# Tuning a nanobody against a glutaredoxin domain

The target is a glutaredoxin domain-containing protein from the archaeal order Methanomicrobiales, and the sequence used here may be just one domain of it.

Target sequence: MAEVIVYSQKEHPQCEELKGVLREQGVSYREINIHNPEAVIALKEQGCTALEPPVISVRSGNRIQNVLTNDDLFWDGTLIREAVLDLAGKTSSVIT

Starting nanobody: EVQLVESGGGLVQAGGSLRLSCVASGITLSNGRTAWYRQPPGNERDWVATIIVDYPIYADSVKGRFTVSRDNAKNTLYLQMNSLEPEDTATYYCWDNRRKIWGQGTLVTVSS

A model of the two together, with the target as the first chain:
């Protein structure tokens, strides 16, 4: 089963916007503060350093399938909702 | 070293088709937002198409004529250009949003 991880920060409007879309679609996700040492290590291993939240990662077992950073997710400050829905659709099609 | 190399440009008659390729090294295109831009002679660089994982977004001027896609096995971004018009004449560039880098460009010339 694919695991969705959201790297976030408290009181961050863009993080709340992303999480809102995920909850609306019924996508389960794990949330980690982006400044947590665990998050820094995990993101560095995925080739992502010094990032602005939110960052969303999807992995299946040990295989990293997708990483979308703030710059990938937002176009001129607007969340690209369709990209999130496409990503969520891939994880939702995985049967429990 | 991260590098993007475009190819597939050339001279084509109006109404024709071309497929551009952008081969990436040092990054995995499947993990981010990548895009095609074009710079017409003597003009600024304009956005053409973006792909985010598998979700494509197009400029209005190319919708229905151009298709952006990715081959993960070859780490290559493609731009299929159909029904080409003289105003599509430009140098086409690949852009990697994560690394903030451009390719070198490939020239497309559409003759009437």
């Amino acid at each position: 089963m694919a695991e969705v991880i959201v790297y976030s920060q408290k009181e961050h409007p863009q993080c709340e916007e992303l999480k809102g879309v995920l909850r609306e679609q019924g996508v389960s996700y794990r949330e980690i503060n982006i400044h947590n040492p665990e998050a820094v290590i995990a993101l560095k291993e995925q080739g992502c350093t010094a990032l602005e939240p939110p960052v969303i990662s999807v992995r299946s077992g040990n295989r990293i399938q997708n990483v979308l950073t703030n710059d990938d997710l937002f176009w001129d400050g607007t969340l690209i909702r369709e990209a999130v829905l496409d990503l969520a659709g891939k994880t939702s099609s995985v049967i429990t | 070293e991260v590098q993007l190399v475009e190819s597939g440009g050339g001279l084509v008659q109006a109404g024709g088709s071309l497929r551009l390729s952008c081969v990436a090294s040092g990054i995995t295109l499947s993990n981010g937002r990548t895009a095609w831009y074009r710079q017409p002679p003597g003009n600024e660089r304009d956005w053409v198409a973006t792909i985010i994982v598998d979700y494509p977004i197009y400029a209005d001027s190319v919708k229905g004529r151009f298709t952006v896609s990715r081959d993960n096995a070859k780490n290559t971004l493609y731009l299929q250009m159909n029904s080409l018009e003289p105003e599509d004449t430009a140098t086409y560039y690949c852009w990697d949003n994560r690394r903030k880098i451009w390719g070198q460009g490939t020239l497309v010339t559409v003759s009437s």

The site spans a strand (target N66 to L68), acidic D71 and D72, a loop bearing W75 and I80, and a helix carrying E82, A83 and D86. Numbering is sequential along each chain and follows no antibody scheme.

All structures and outcomes here are computed predictions of the interface, not measurements. Each variant is compared with its parent, the best design so far.

## I52V

What does trimming one carbon from this CDR2 side chain do?

Prediction: The variant is expected to be a stronger binder and becomes the parent. Valine keeps isoleucine's contacts with target I80 and A83 but gives up L68. Binder V53 now touches target D86, while binder Y55 reaches target I80 and hydrogen-bonds to D86 through its backbone. The smaller residue may let the loop settle closer.

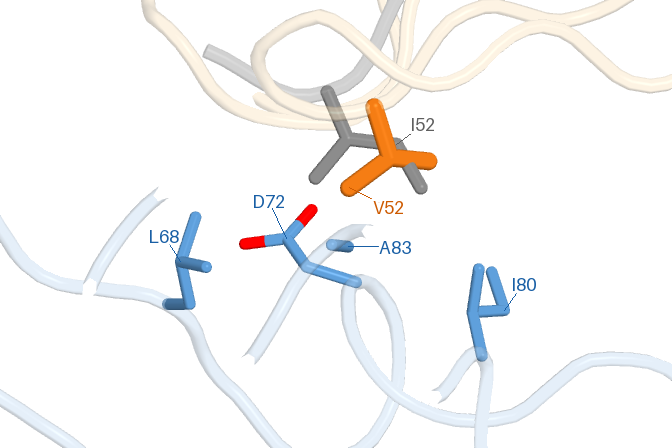
I52V near target L68, I80 and A83, with the old side chain gray, the new one orange and target residues blue. Only one of the repeated predictions is pictured each time, with dashes for its possible hydrogen bonds; the text goes by what most predictions agree on, which may be fewer bonds.

## I57F

How does a phenyl ring fare further along CDR2?

Prediction: This is expected to be a much weaker binder. Isoleucine rests against target W75, whereas the phenylalanine variant has no reliable placement. A rigid ring may not fit here.

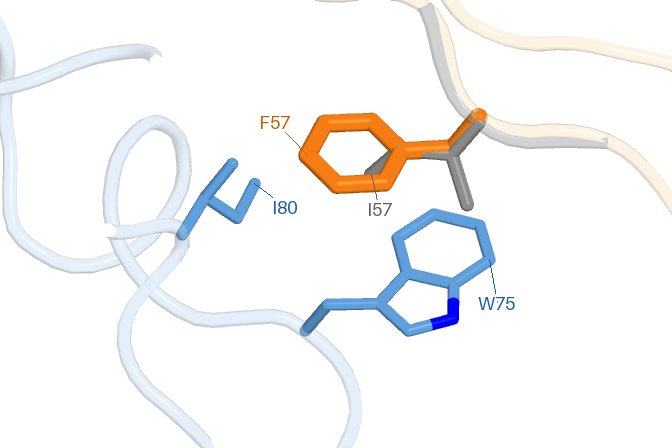
I57F laid onto the parent's pose, beside target W75 and I80.

## R33W

Can tryptophan stand in for this CDR1 arginine?

Prediction: A far weaker binder is expected, with an uncertain pose. Arginine hydrogen-bonds to the backbone of target D71, lies against W75 and bonds to D72 through its own backbone. Tryptophan removes a positive charge that probably suits this acidic patch.

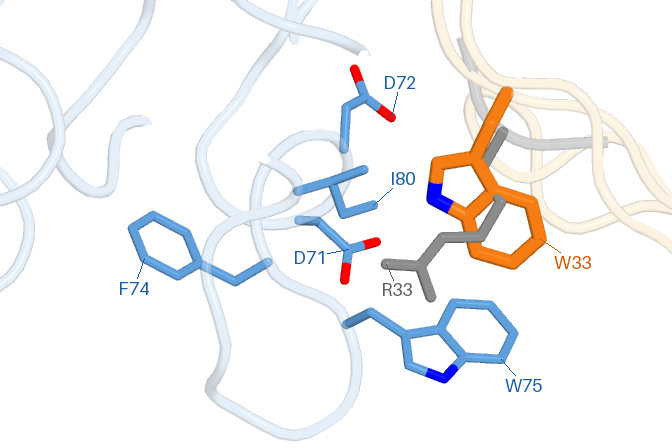
R33W with target D71, D72 and W75.

## I57Y

What about tyrosine at position 57?

Prediction: It too is expected to be a much weaker binder. Isoleucine's contact with target W75 again gives way to an unresolved pose, suggesting that the ring is the difficulty.

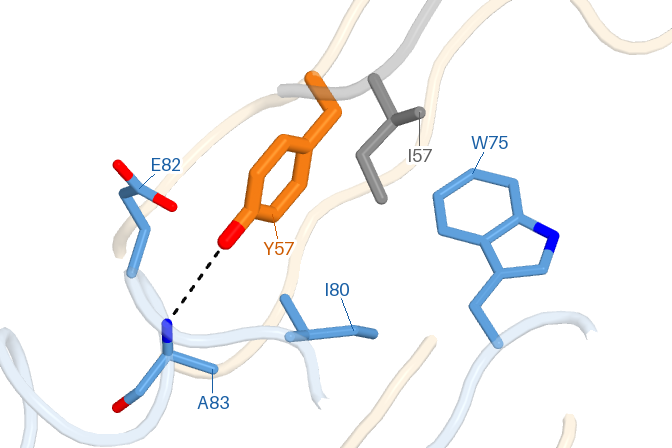
I57Y with target W75 and I80.

## D54S

What happens when CDR2 loses a negative charge?

Prediction: Expect a stronger binder, and D54S is kept. Aspartate forms a salt bridge with target K90 and a backbone hydrogen bond to D86, but its charge sits close to D86's own. Serine hydrogen-bonds to D86 without that repulsion. The relief apparently outweighs losing both the salt bridge and binder Y55's backbone bond to D86.

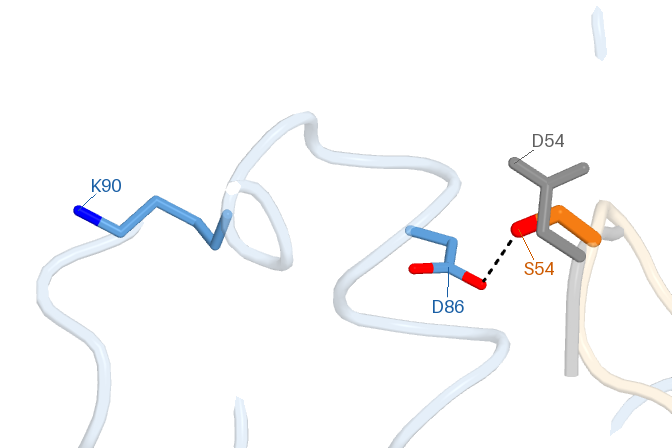
D54S with target D86 and K90.

## S30G and N31K

How do glycine and lysine do together in CDR1?

Prediction: The pair is expected to make a far weaker binder. In the parent, S30 has no lasting contact and N31 hydrogen-bonds to target N66. The variant cannot be placed reliably, and the two mutations' effects cannot be separated.

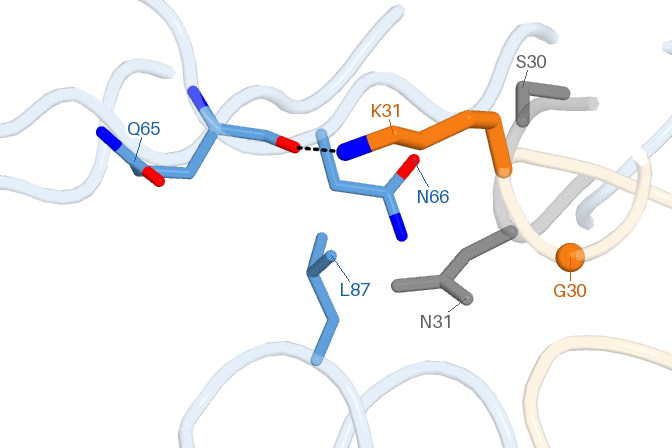
S30G and N31K near target Q65, N66 and L87.

## I57K

Does a flexible, charged side chain suit position 57?

Prediction: This variant is expected to be a weaker binder. Lysine preserves the contact with target W75 and adds a salt bridge to D76, but binder V52 loses target I80. An exposed charge pair may be poor compensation for hydrophobic packing.

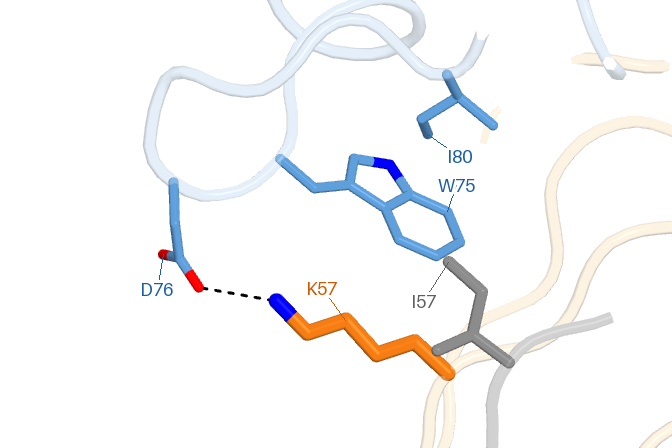
I57K with target W75, D76 and I80.

## G32Y and I57K

What if that lysine comes with a tyrosine in CDR1?

Prediction: A much weaker binder is expected. The parent's G32 grazes target L68 and D72, and its I57 meets W75. The variant has no dependable pose, so contacts cannot explain the drop, and tyrosine is not tested alone.

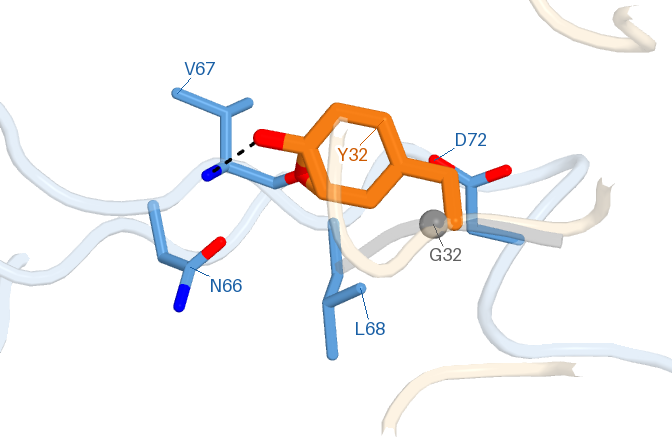
G32Y, from the G32Y and I57K variant, near target V67, L68 and D72.

## G32N

How does asparagine alone fare at position 32?

Prediction: It is expected to give a weaker binder. Glycine's faint contacts with target L68 and D72 become a faint one with V67. Binder N97 gains a hydrogen bond to target D72, but binder R33 loses its backbone bond there, possibly because CDR1 shifts.

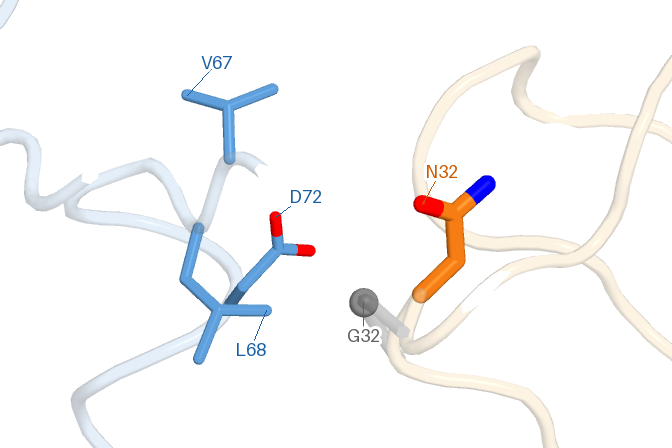
G32N with target V67, L68 and D72.

## T50W

What does a large aromatic do at the start of CDR2?

Prediction: The variant is expected to be a weaker binder. Tryptophan touches target W75, as threonine does, while binder R33 loses its contact with that ring. Here the extra bulk seems only to displace a neighbor.

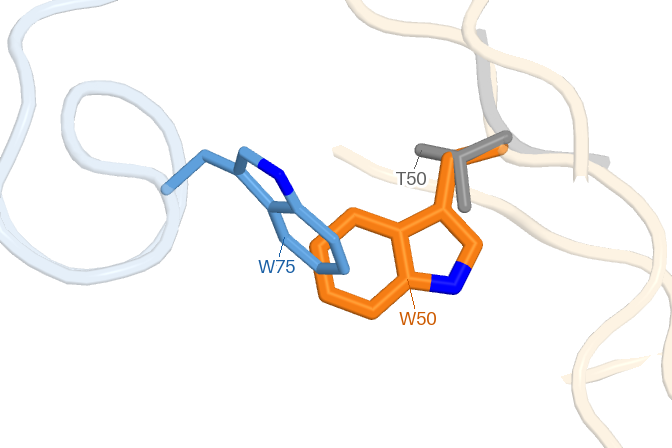
T50W beside target W75.

## T50W and I57K

What happens when these two mutations are combined?

Prediction: Together they are expected to make a stronger binder, and both are carried forward, though each alone is a setback. Both positions still contact target W75, and W50 also reaches target I80, which binder V52 releases. Binder N97 gains hydrogen bonds to target D72 and the D71 backbone, while binder R33 stops resting against D72. Plausibly, flexible lysine lets tryptophan cover the I80 contact that is lost with I57K alone.

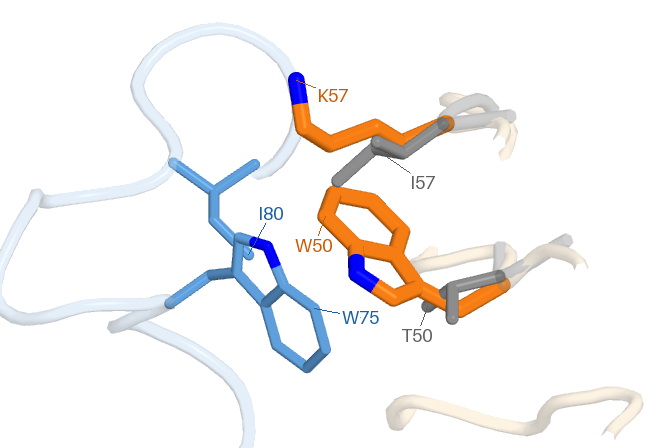
T50W and I57K with target W75 and I80.

## G32W

How does the largest side chain do in place of this CDR1 glycine?

Prediction: The result is expected to be a stronger binder and becomes the parent. Tryptophan only brushes target L68 and D72, as glycine does, plus V67. Binder N31 gains target L87, and binder V53 loses target L68. These small shifts don't clearly explain the gain.

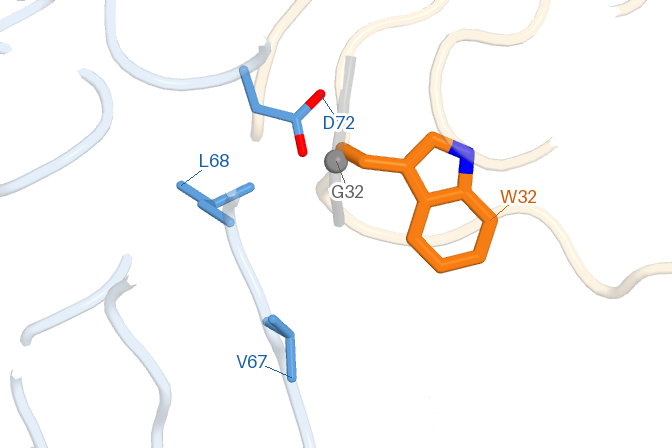
G32W with target V67, L68 and D72.

## V53A and S54Y

What follows from shrinking one CDR2 residue and enlarging the next?

Prediction: Expect a weaker binder. Valine sits against target A83 and D86, which alanine hardly reaches. Tyrosine trades serine's hydrogen bond to target D86 for packing and a hydrogen bond with K90, and binder N31 loses target L87. A looser fit on the helix may be responsible, but neither mutation is isolated.

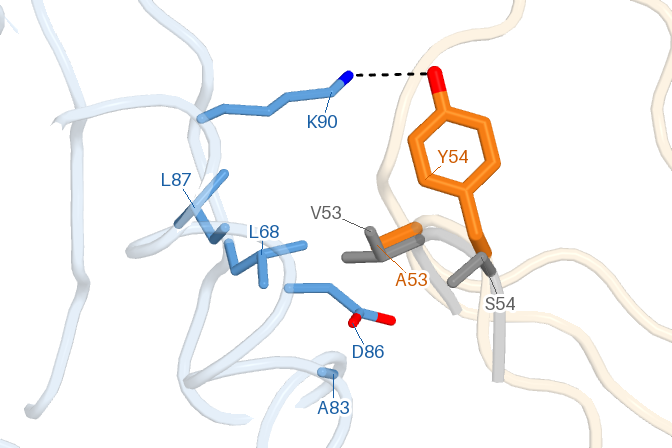
V53A and S54Y with target A83, D86, L87 and K90.

## N97H

Can histidine take over from asparagine in CDR3?

Prediction: This is expected to be a far weaker binder. Asparagine hydrogen-bonds to target D72, while histidine merely leans on D71. The compact amide probably has the better geometry for this carboxylate.

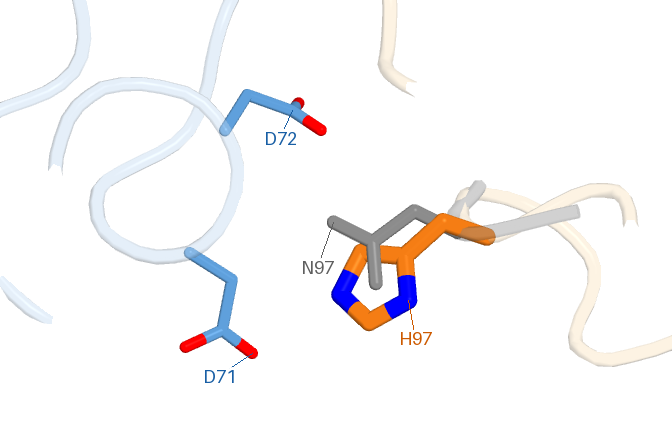
N97H with target D71 and D72.

## R33E and N97H

What if that histidine is paired with a charge reversal in CDR1?

Prediction: Again a much weaker binder is expected, now without a trustworthy pose. In the parent, R33 makes a salt bridge with target D71, hydrogen-bonds to D71 and D72, and touches W75, while N97 bonds to D72. Glutamate likely repels both aspartates, though N97H alone already carries a large penalty.

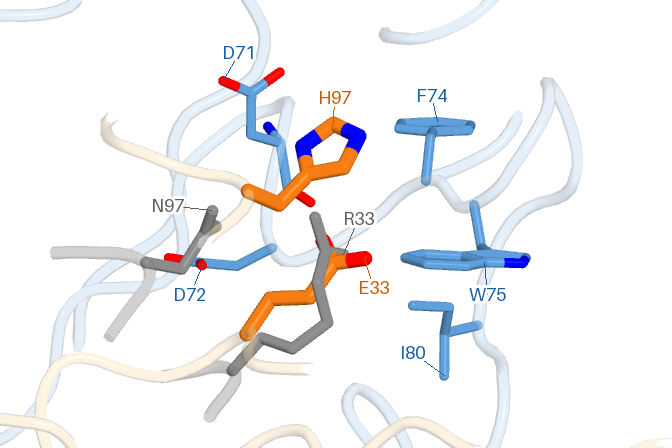
R33E and N97H with target D71, D72 and W75.

## S30G, N31K, T34N and Y55V

How do three CDR1 mutations fare alongside a smaller residue in CDR2?

Prediction: The variant is expected to be a stronger binder, and all four are kept. Positions 30 and 31 lose their hydrogen bonds to target N66. K31 lies against N66 instead, without asparagine's contact with target L87. Position 34 makes no lasting contact either way. At 55, valine keeps target E82 and exchanges I80 for A83. No single mutation can be credited, but the earlier setback with S30G and N31K evidently depends on context.

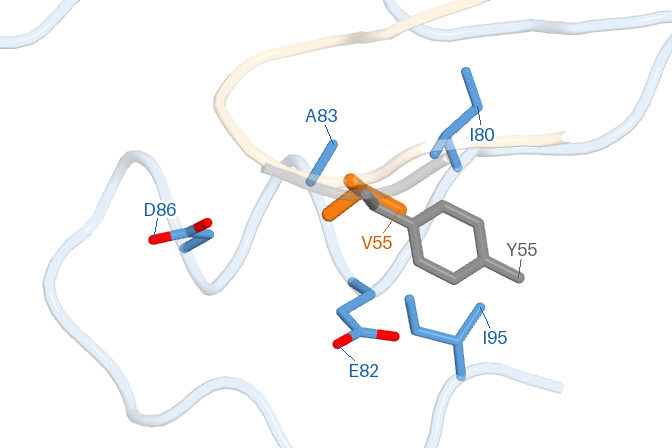
Y55V, one of the four mutations, with target I80, E82 and A83.

## The resulting design

That variant is the best overall. It is expected to be a much stronger binder than the starting nanobody, and its interface is predicted with confidence. It carries S30G, N31K, G32W, T34N, T50W, I52V, D54S, Y55V and I57K.

Final sequence: EVQLVESGGGLVQAGGSLRLSCVASGITLGKWRNAWYRQPPGNERDWVAWIVVSVPKYADSVKGRFTVSRDNAKNTLYLQMNSLEPEDTATYYCWDNRRKIWGQGTLVTVSS

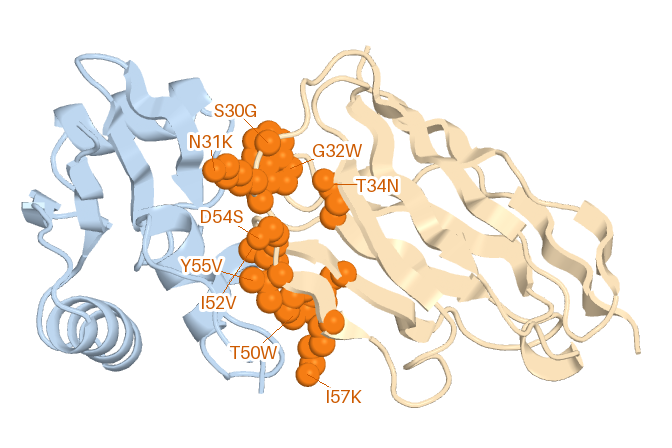
The final complex, with the target pale blue, the binder pale orange and the side chains that differ from the start as orange spheres.

## What this target wants from a binder

At target D71 and D72, the predictions favor positive charges and hydrogen-bond donors, supplied by binder R33, N97, R98 and K100. R98 also bonds to the backbone of target Q46 and V67. Tryptophan at 33 and histidine at 97 fare badly, as does glutamate at 33 alongside that histidine.

Target W75 is covered by binder R33, W47, W50 and K57, with W50 extending to target I80. W50 and K57 are favored as a pair, while phenylalanine and tyrosine at 57 are disfavored, at least alongside T50.

Against target L68 and the helix from E82 to L87, the predictions favor compact hydrophobic side chains, with valines at binder positions 52, 53 and 55. Position 54 does best with small, neutral serine facing target D86, so avoid an acid there. At binder position 32, tryptophan is favored and asparagine is not, though they are tested on different parents and the contacts leave the reason open.